# Minibinder variants against a Chloroflexota pilus assembly protein

The target is a pilus assembly protein from Chloroflexota, or possibly one domain of it.

Target sequence: MIMLSFVVGAVDLGYAYQHYGVVLNSSREGARLYSRLPCTGSNRLALRNAIIDAVVTEAGGGRINVRDQDVILSPDPASGCPTEGSPVDVQVRIRYESQFGELIGVDTIPISASTSMVYYGTDISQSGS

Starting binder: LIKEAKERVKRMKRGLVGKLKDIVDNDPDPDSEDTYKEYMGIIENYEILDKIEEILDELEAAQ

Predicted starting complex, target first:
């Protein structure tokens, strides 16, 4: 009984760690896009959705199901475009479903990662000299 | 039929996101008007597909 609990716990920790690696990588990809792509008043909602979709797709490549609401952009393009030179952040929050939750009394493990980068997506606002 | 249309839209959106990633991955000339036009075309198409998918969702719910 005790040895089985150790083995089950080790397996769950291993899967949780793997999930964290995928989540972190997906947040990096989202931040990379958010920091480089132009945001305008007319495209800000489409840009938000495209970044979220990119994060979800990246996580899916690592077999992690991320929902749109699990991806948090700061500042949210829906509230307005970020200012050039200001930080942008992409956070991914999921809950890992334990493989042996009933056996060890743990149902889910929260996993969160975020990546921040400096926003350069408004290069066109800088008129040439 | 609606389900098939939704899947096609999802695949097209995924393709457009791939093109956005390619733009960023290739680190193109930041002053390039061609790159900016390409980006704007991609994001406009993505927005149209978002609207289409929203309509398809409403149609599916109404049955």
């Amino acid at each position: 009984m005790i040895m089985l609990s150790f083995v089950v716990g080790a397996v769950d920790l291993g899967y949780a760690y793997q999930h964290y690696g995928v989540v972190l990588n997906s947040s990096r990809e989202g931040a990379r896009l958010y920091s480089r792509l132009p945001c305008t008043g007319s495209n800000r909602l489409a840009l938000r959705n495209a970044i979220i979709d990119a994060v979800v797709t990246e996580a899916g490549g690592g077999r992690i199901n991320v929902r749109d609401q699990d991806v948090i952009l700061s500042p949210d393009p829906a509230s307005g475009c970020p200012t050039e030179g200001s930080p942008v952040d992409v956070q991914v929050r999921i809950r890992y479903e334990s493989q042996f939750g009933e056996l060890i009394g743990v149902d889910t493990i929260p996993i969160s990662a975020s990546t921040s980068m400096v926003y350069y997506g408004t290069d066109i606002s800088q008129s040439g000299s | 039929l609606i389900k098939e249309a939704k899947e096609r839209v999802k695949r097209m959106k995924r393709g457009l996101v791939g093109k956005l990633k390619d733009i960023v991955d290739n680190d193109p000339d930041p002053d390039s008007e061609d790159t900016y036009k390409e980006y704007m075309g991609i994001i406009e198409n993505y927005e149209i597909l978002d609207k289409i998918e929203e309509i398809l969702d409403e149609l599916e719910a109404a049955q």

All structures and binding effects described here are inferred by computation, not observed in experiments.

## The faces of the two helices

The first candidate changes I to A at position 43 and Y to F at position 46, in binder helix 2, and is expected to be a weaker binder. In the starting design, which serves as the template, I43 rests against target N43 and A46, while Y46 hydrogen-bonds to target D53 and the N49 backbone. The candidate has no reliable bound model. Reduced packing, the missing hydroxyl or both could be responsible.

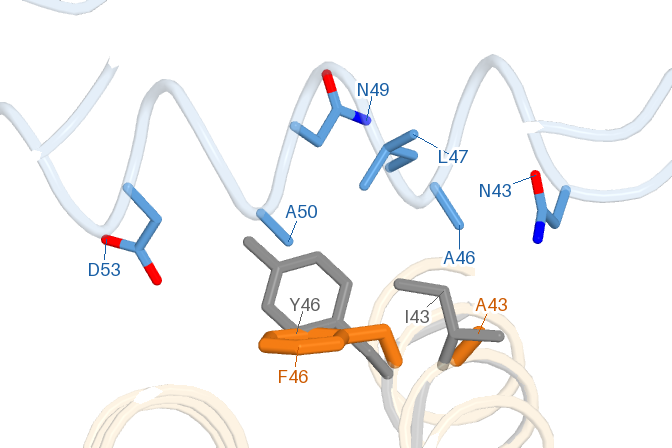
Y to F at position 46 and I to A at position 43, overlaid on the template's pose, with old side chains gray, new ones orange and target N43, A46, N49 and D53 blue. These views use one predicted model apiece and draw its polar contacts as dashes; the text follows the consensus of the predictions, so the two can differ.

Changing I to M at position 43 and D to S at position 50 is predicted to be neutral, so the template stays. Methionine lies against target A46 and L47, while serine drops the aspartate's hydrogen bond to target N49. That bond may be dispensable, or the two effects may cancel.

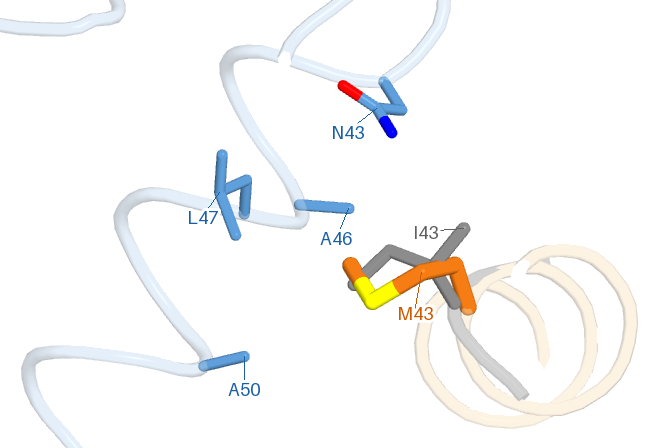
I to M at position 43, beside target N43, A46 and L47.

With V to D at position 24, in helix 1, predicted affinity decreases. The valine nestles among target R32, L33, R36 and L37, and the candidate cannot be placed with confidence. Despite the nearby arginines, a carboxylate is probably costly to bury against two leucines.

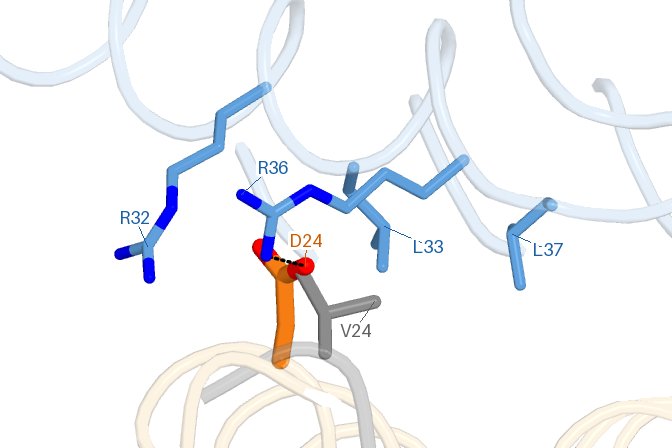
V to D at position 24, among target R32, L33, R36 and L37.

V to Y at position 17, also in helix 1, is predicted to destabilize the complex. Valine touches target D53 and A54, whereas tyrosine reaches target L33, A54, T57 and E58, hydrogen-bonding to the last. Other contacts appear too, but binder L20 loses target L37, and binder K21 loses its salt bridge to target E29. The ring may gain its contacts at its neighbours' expense.

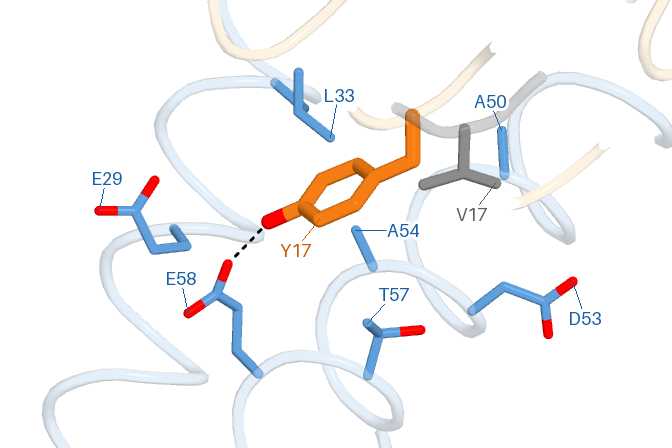
V to Y at position 17, with target L33, A54, T57 and E58.

A candidate with V to Y at position 24 is much less likely to bind, by the model. No dependable pose emerges. The space that valine fills beside target L33 and L37 seems to suit a compact hydrocarbon better than either a charge or a large ring.

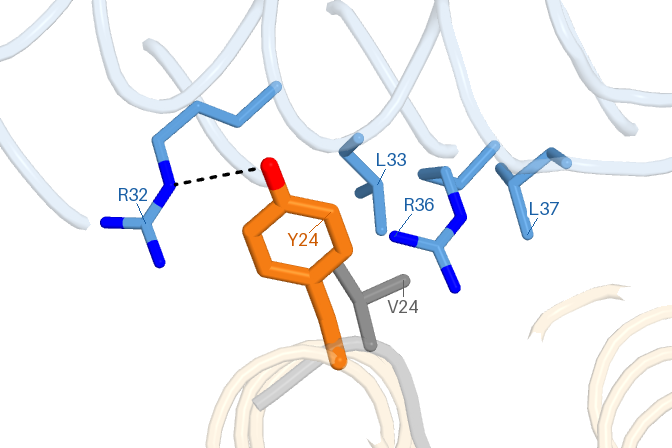
V to Y at position 24, among target R32, L33, R36 and L37.

## Polar contacts and neighbouring packing

The next candidate combines D to S at position 25, D to A at position 27, Y to F at position 39 and Y to Q at position 46. Predicted affinity decreases sharply. In the template, D25 and D27 form salt bridges with target R32 and R36 respectively, and Y39 hydrogen-bonds to target N43 and the P38 backbone. Those bonding groups disappear along with the binder's Y46 ring, and with no trustworthy pose the blame cannot be divided.

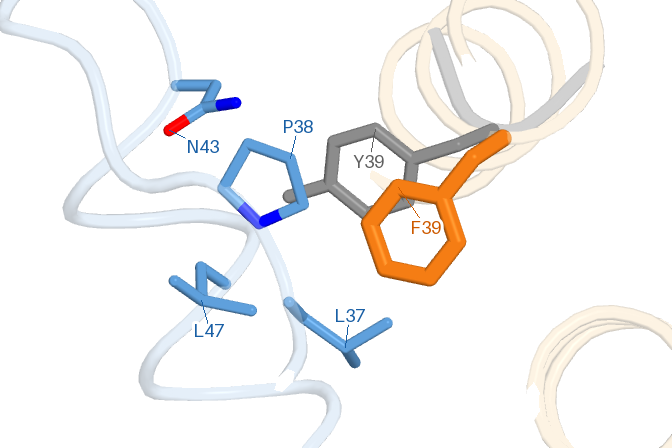
Y to F at position 39, overlaid on the template's pose near target L37, P38 and N43.

Together, R to K at position 14, L to F at position 20, I to V at position 43 and Y to V at position 46 are predicted to be strongly deleterious. The original side chains meet target T57 and L37 from helix 1, and target N43, A46, N49, A50 and D53 from helix 2. The candidate's placement is uncertain, so crowding by phenylalanine and gaps left by the valines are only possibilities.

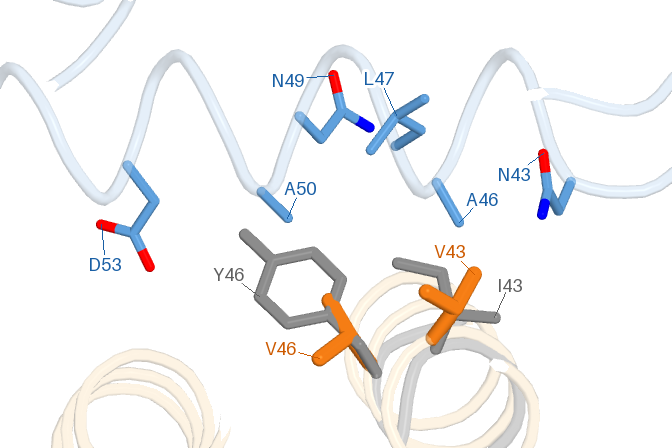
Y to V at position 46 and I to V at position 43, overlaid on the template's pose near target N43, A46, N49 and D53.

D to S at position 27, in the loop, is expected to give a weaker binder. The salt bridge to target R36 dwindles to a glancing contact, and binder K21 and I43 lose packing against target E29 and A46 respectively. In this version of the loop, the charge pair appears useful.

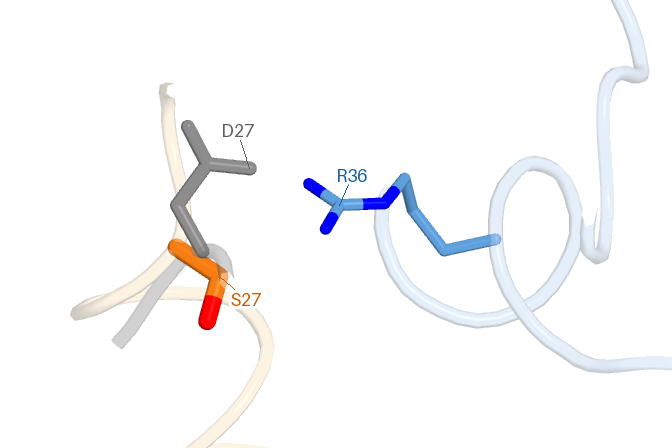
D to S at position 27, beside target R36.

Y to A at position 46 is predicted to destabilize the complex. Alanine keeps neither the ring's packing against target N49 and A50 nor its hydrogen bonds, which probably explains the decline. Binder K13 gains a salt bridge to target D53, but binder D50 also approaches that like charge.

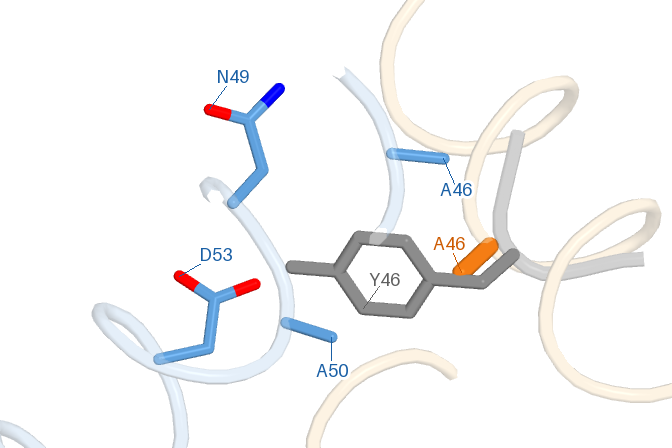
Y to A at position 46, facing target N49, A50 and D53.

## The loop between the helices

With P to S at position 30 and D to L at position 31, predicted affinity increases. Proline only grazes target D123, and serine makes no lasting contact. Leucine, unlike the aspartate it replaces, settles against target P38. This nonpolar contact is a plausible cause, though neither substitution is tested alone. Both enter the template.

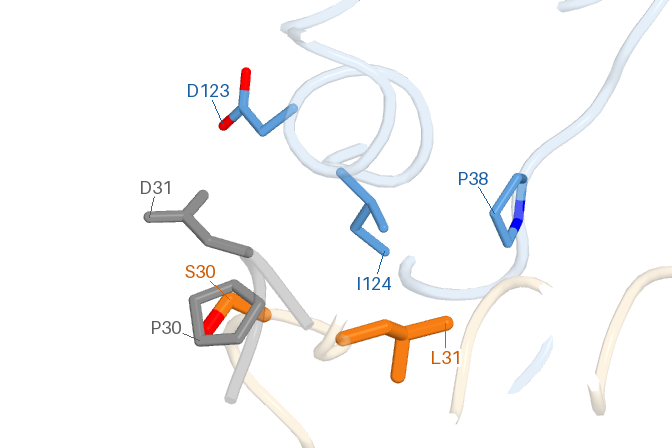
P to S at position 30 and D to L at position 31, near target P38, D123 and I124.

D to N at position 29 is predicted to be neutral. The aspartate has no stable partner on the target, while the asparagine's backbone hydrogen-bonds to target R36. The added bond brings no evident advantage, and the template is unchanged.

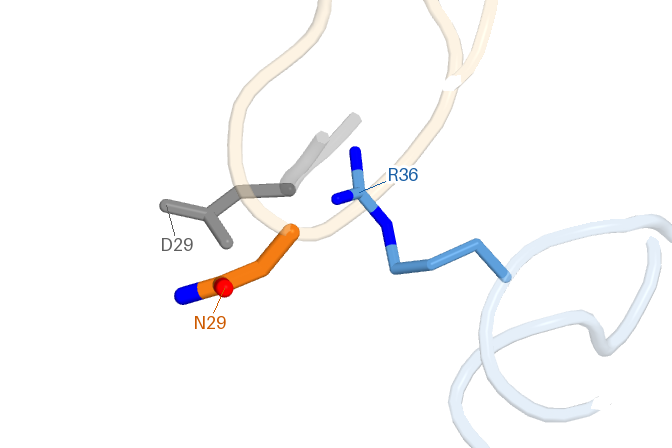
D to N at position 29, beside target R36.

Another candidate carries D to S at position 27, D to N at position 29, S to P at position 30 and E to A at position 47. It is more likely to bind, by the model, and becomes the template. The backbones of binder S27 and V24 now hydrogen-bond to target R36, and binder N29 leans on target R36 and Y120. The restored proline makes no steady contact, and binder A47 only brushes target A46, where glutamate packed.

Binder D27 has already lost its salt bridge in the preceding template, which may be why serine is acceptable here despite its earlier cost. The substitutions may reshape the loop together, and none can take sole credit.

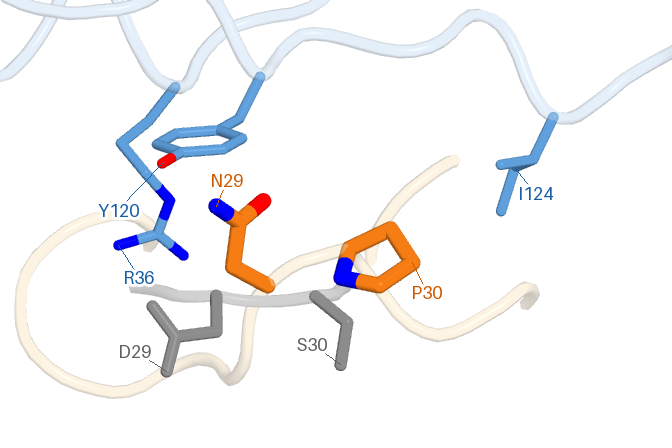
D to N at position 29 and S to P at position 30, near target R36, Y120 and I124.

## The patch around target L37 and P38, and the binder's N-terminus

Y to M at position 39 with I to V at position 43 is expected to give a much weaker binder. Methionine still covers target L37 and P38 but lacks the tyrosine's hydrogen bonds. Valine keeps target N43 while losing target A46 and L47. Binder M40 picks up target P38 and T40, yet binder K21, V24 and L31 all lose packing, suggesting a wider disturbance.

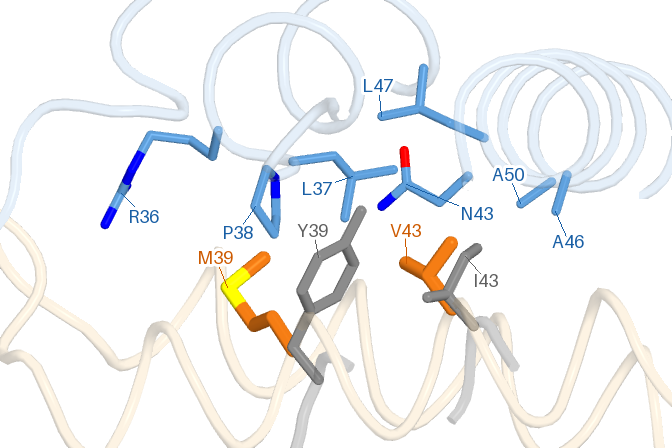
Y to M at position 39 and I to V at position 43, with target L37, P38, N43, A46 and L47.

L to S at position 1 is predicted to be beneficial and is carried forward. Neither residue makes steady contact with the target. Binder V24 regains packing against target R32, but the contacts do not explain how a change at the terminus helps.

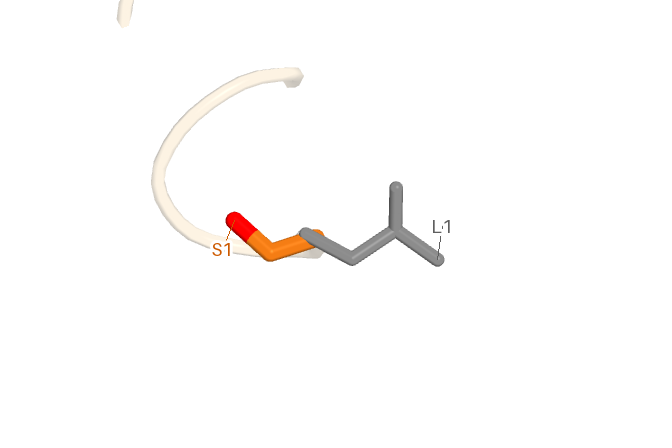
L to S at position 1, with no target residue near enough to draw.

Predicted affinity decreases steeply with L to M at position 20, D to L at position 25, L to E at position 31 and E to F at position 33. Methionine keeps target L37 and adds target A50, but binder L25 offers target R32 only packing in place of a salt bridge. Binder positions 31 and 33 give up their packing against target P38 and I124 respectively, and the backbone bonds to target R36 vanish. Any of these losses could contribute.

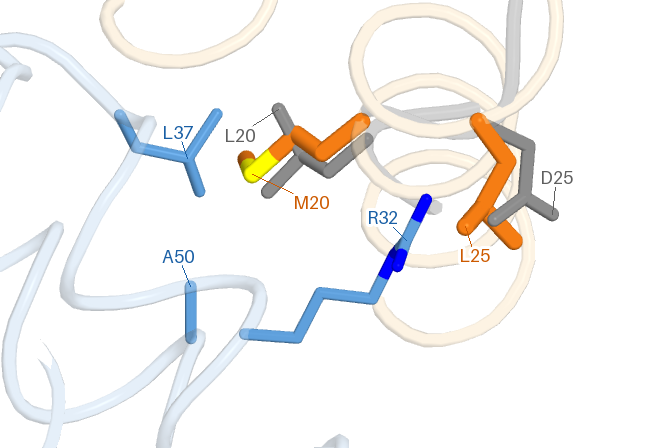
L to M at position 20 and D to L at position 25, with target R32, L37 and A50.

Combining K to N at position 13, S to V at position 27, L to V at position 31 and Y to I at position 39 is predicted to destabilize the complex greatly. Binder position 13 loses only a faint contact with target D53, and V27 preserves the backbone bond to target R36. Binder V31 trades packing against target P38 for backbone bonds to target D123 and S125. Isoleucine retains only target P38 among the tyrosine's partners, without a hydrogen bond, making it a likely contributor.

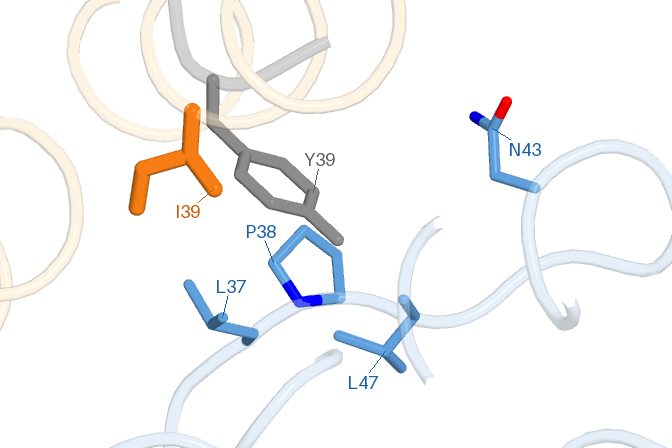
Y to I at position 39, near target L37, P38 and N43.

A candidate with R to T at position 14, V to Y at position 24, P to Q at position 30 and Y to V at position 39 is far less likely to bind, by the model. Binder position 14 remains marginal, Y24 loses target R32, and V39 touches only target P38. Binder Q30 gains a hydrogen bond to target D123, while binder N29 and L31 lose their packing. New polar contacts apparently cannot offset the losses.

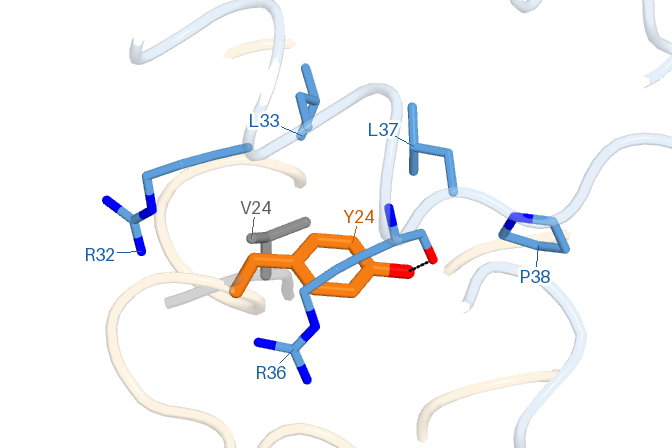
V to Y at position 24, with target R32, L33, R36, L37 and P38.

On its own, Y to W at position 39 is predicted to be strongly deleterious. Tryptophan lies against target L37, P38 and N43 but forms neither of the tyrosine's hydrogen bonds. Aromatic bulk therefore seems insufficient: the site probably favors a ring of tyrosine's size, with a hydroxyl that can both donate and accept.

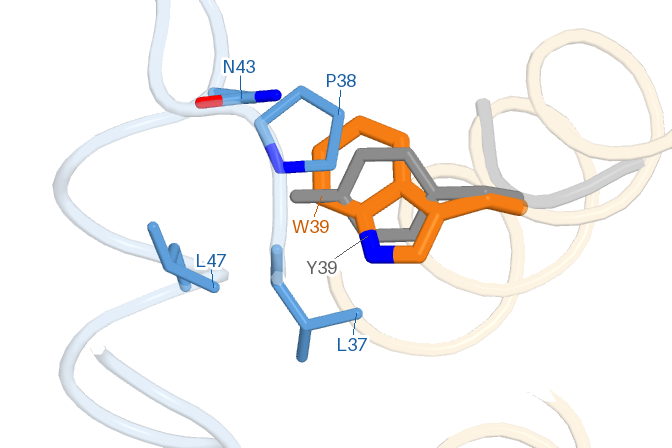
Y to W at position 39, near target L37, P38, N43 and L47.

## The interface as a whole

The best design is the template that includes L to S at position 1, and it is expected to be a much stronger binder than the start. It also carries D to S at position 27, D to N at position 29, D to L at position 31 and E to A at position 47.

Final binder: SIKEAKERVKRMKRGLVGKLKDIVDNSPNPLSEDTYKEYMGIIENYAILDKIEEILDELEAAQ

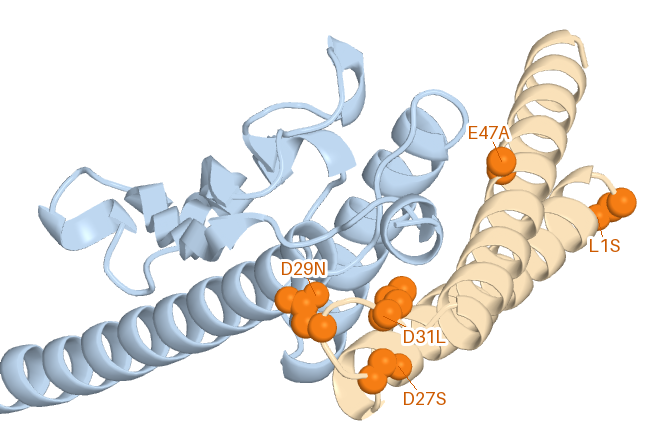
The final complex, with the target pale blue, the binder pale orange and side chains that differ from the start as orange spheres.

On binder helix 2, the predictions favor tyrosines that both pack and hydrogen-bond: Y39 at target L37, P38 and N43, and Y46 at target N49, A50 and D53. Between them, binder position 43 appears to suit a sizeable nonpolar side chain such as isoleucine or methionine.

On helix 1, they favor compact valines at positions 17 and 24, accompanied by salt bridges from binder K21 to target E58 and from binder D25 to target R32. The preferred loop offers a backbone hydrogen bond to target R36, an asparagine against target R36 and Y120, and a leucine against target P38, although these features are favored only as parts of combinations.

The predictions argue against large rings at binder positions 17 and 24, a negative charge at position 24, and replacing either of those tyrosines. They also caution against judging a substitution by its new contacts alone, since several candidates gain some while predicted affinity falls.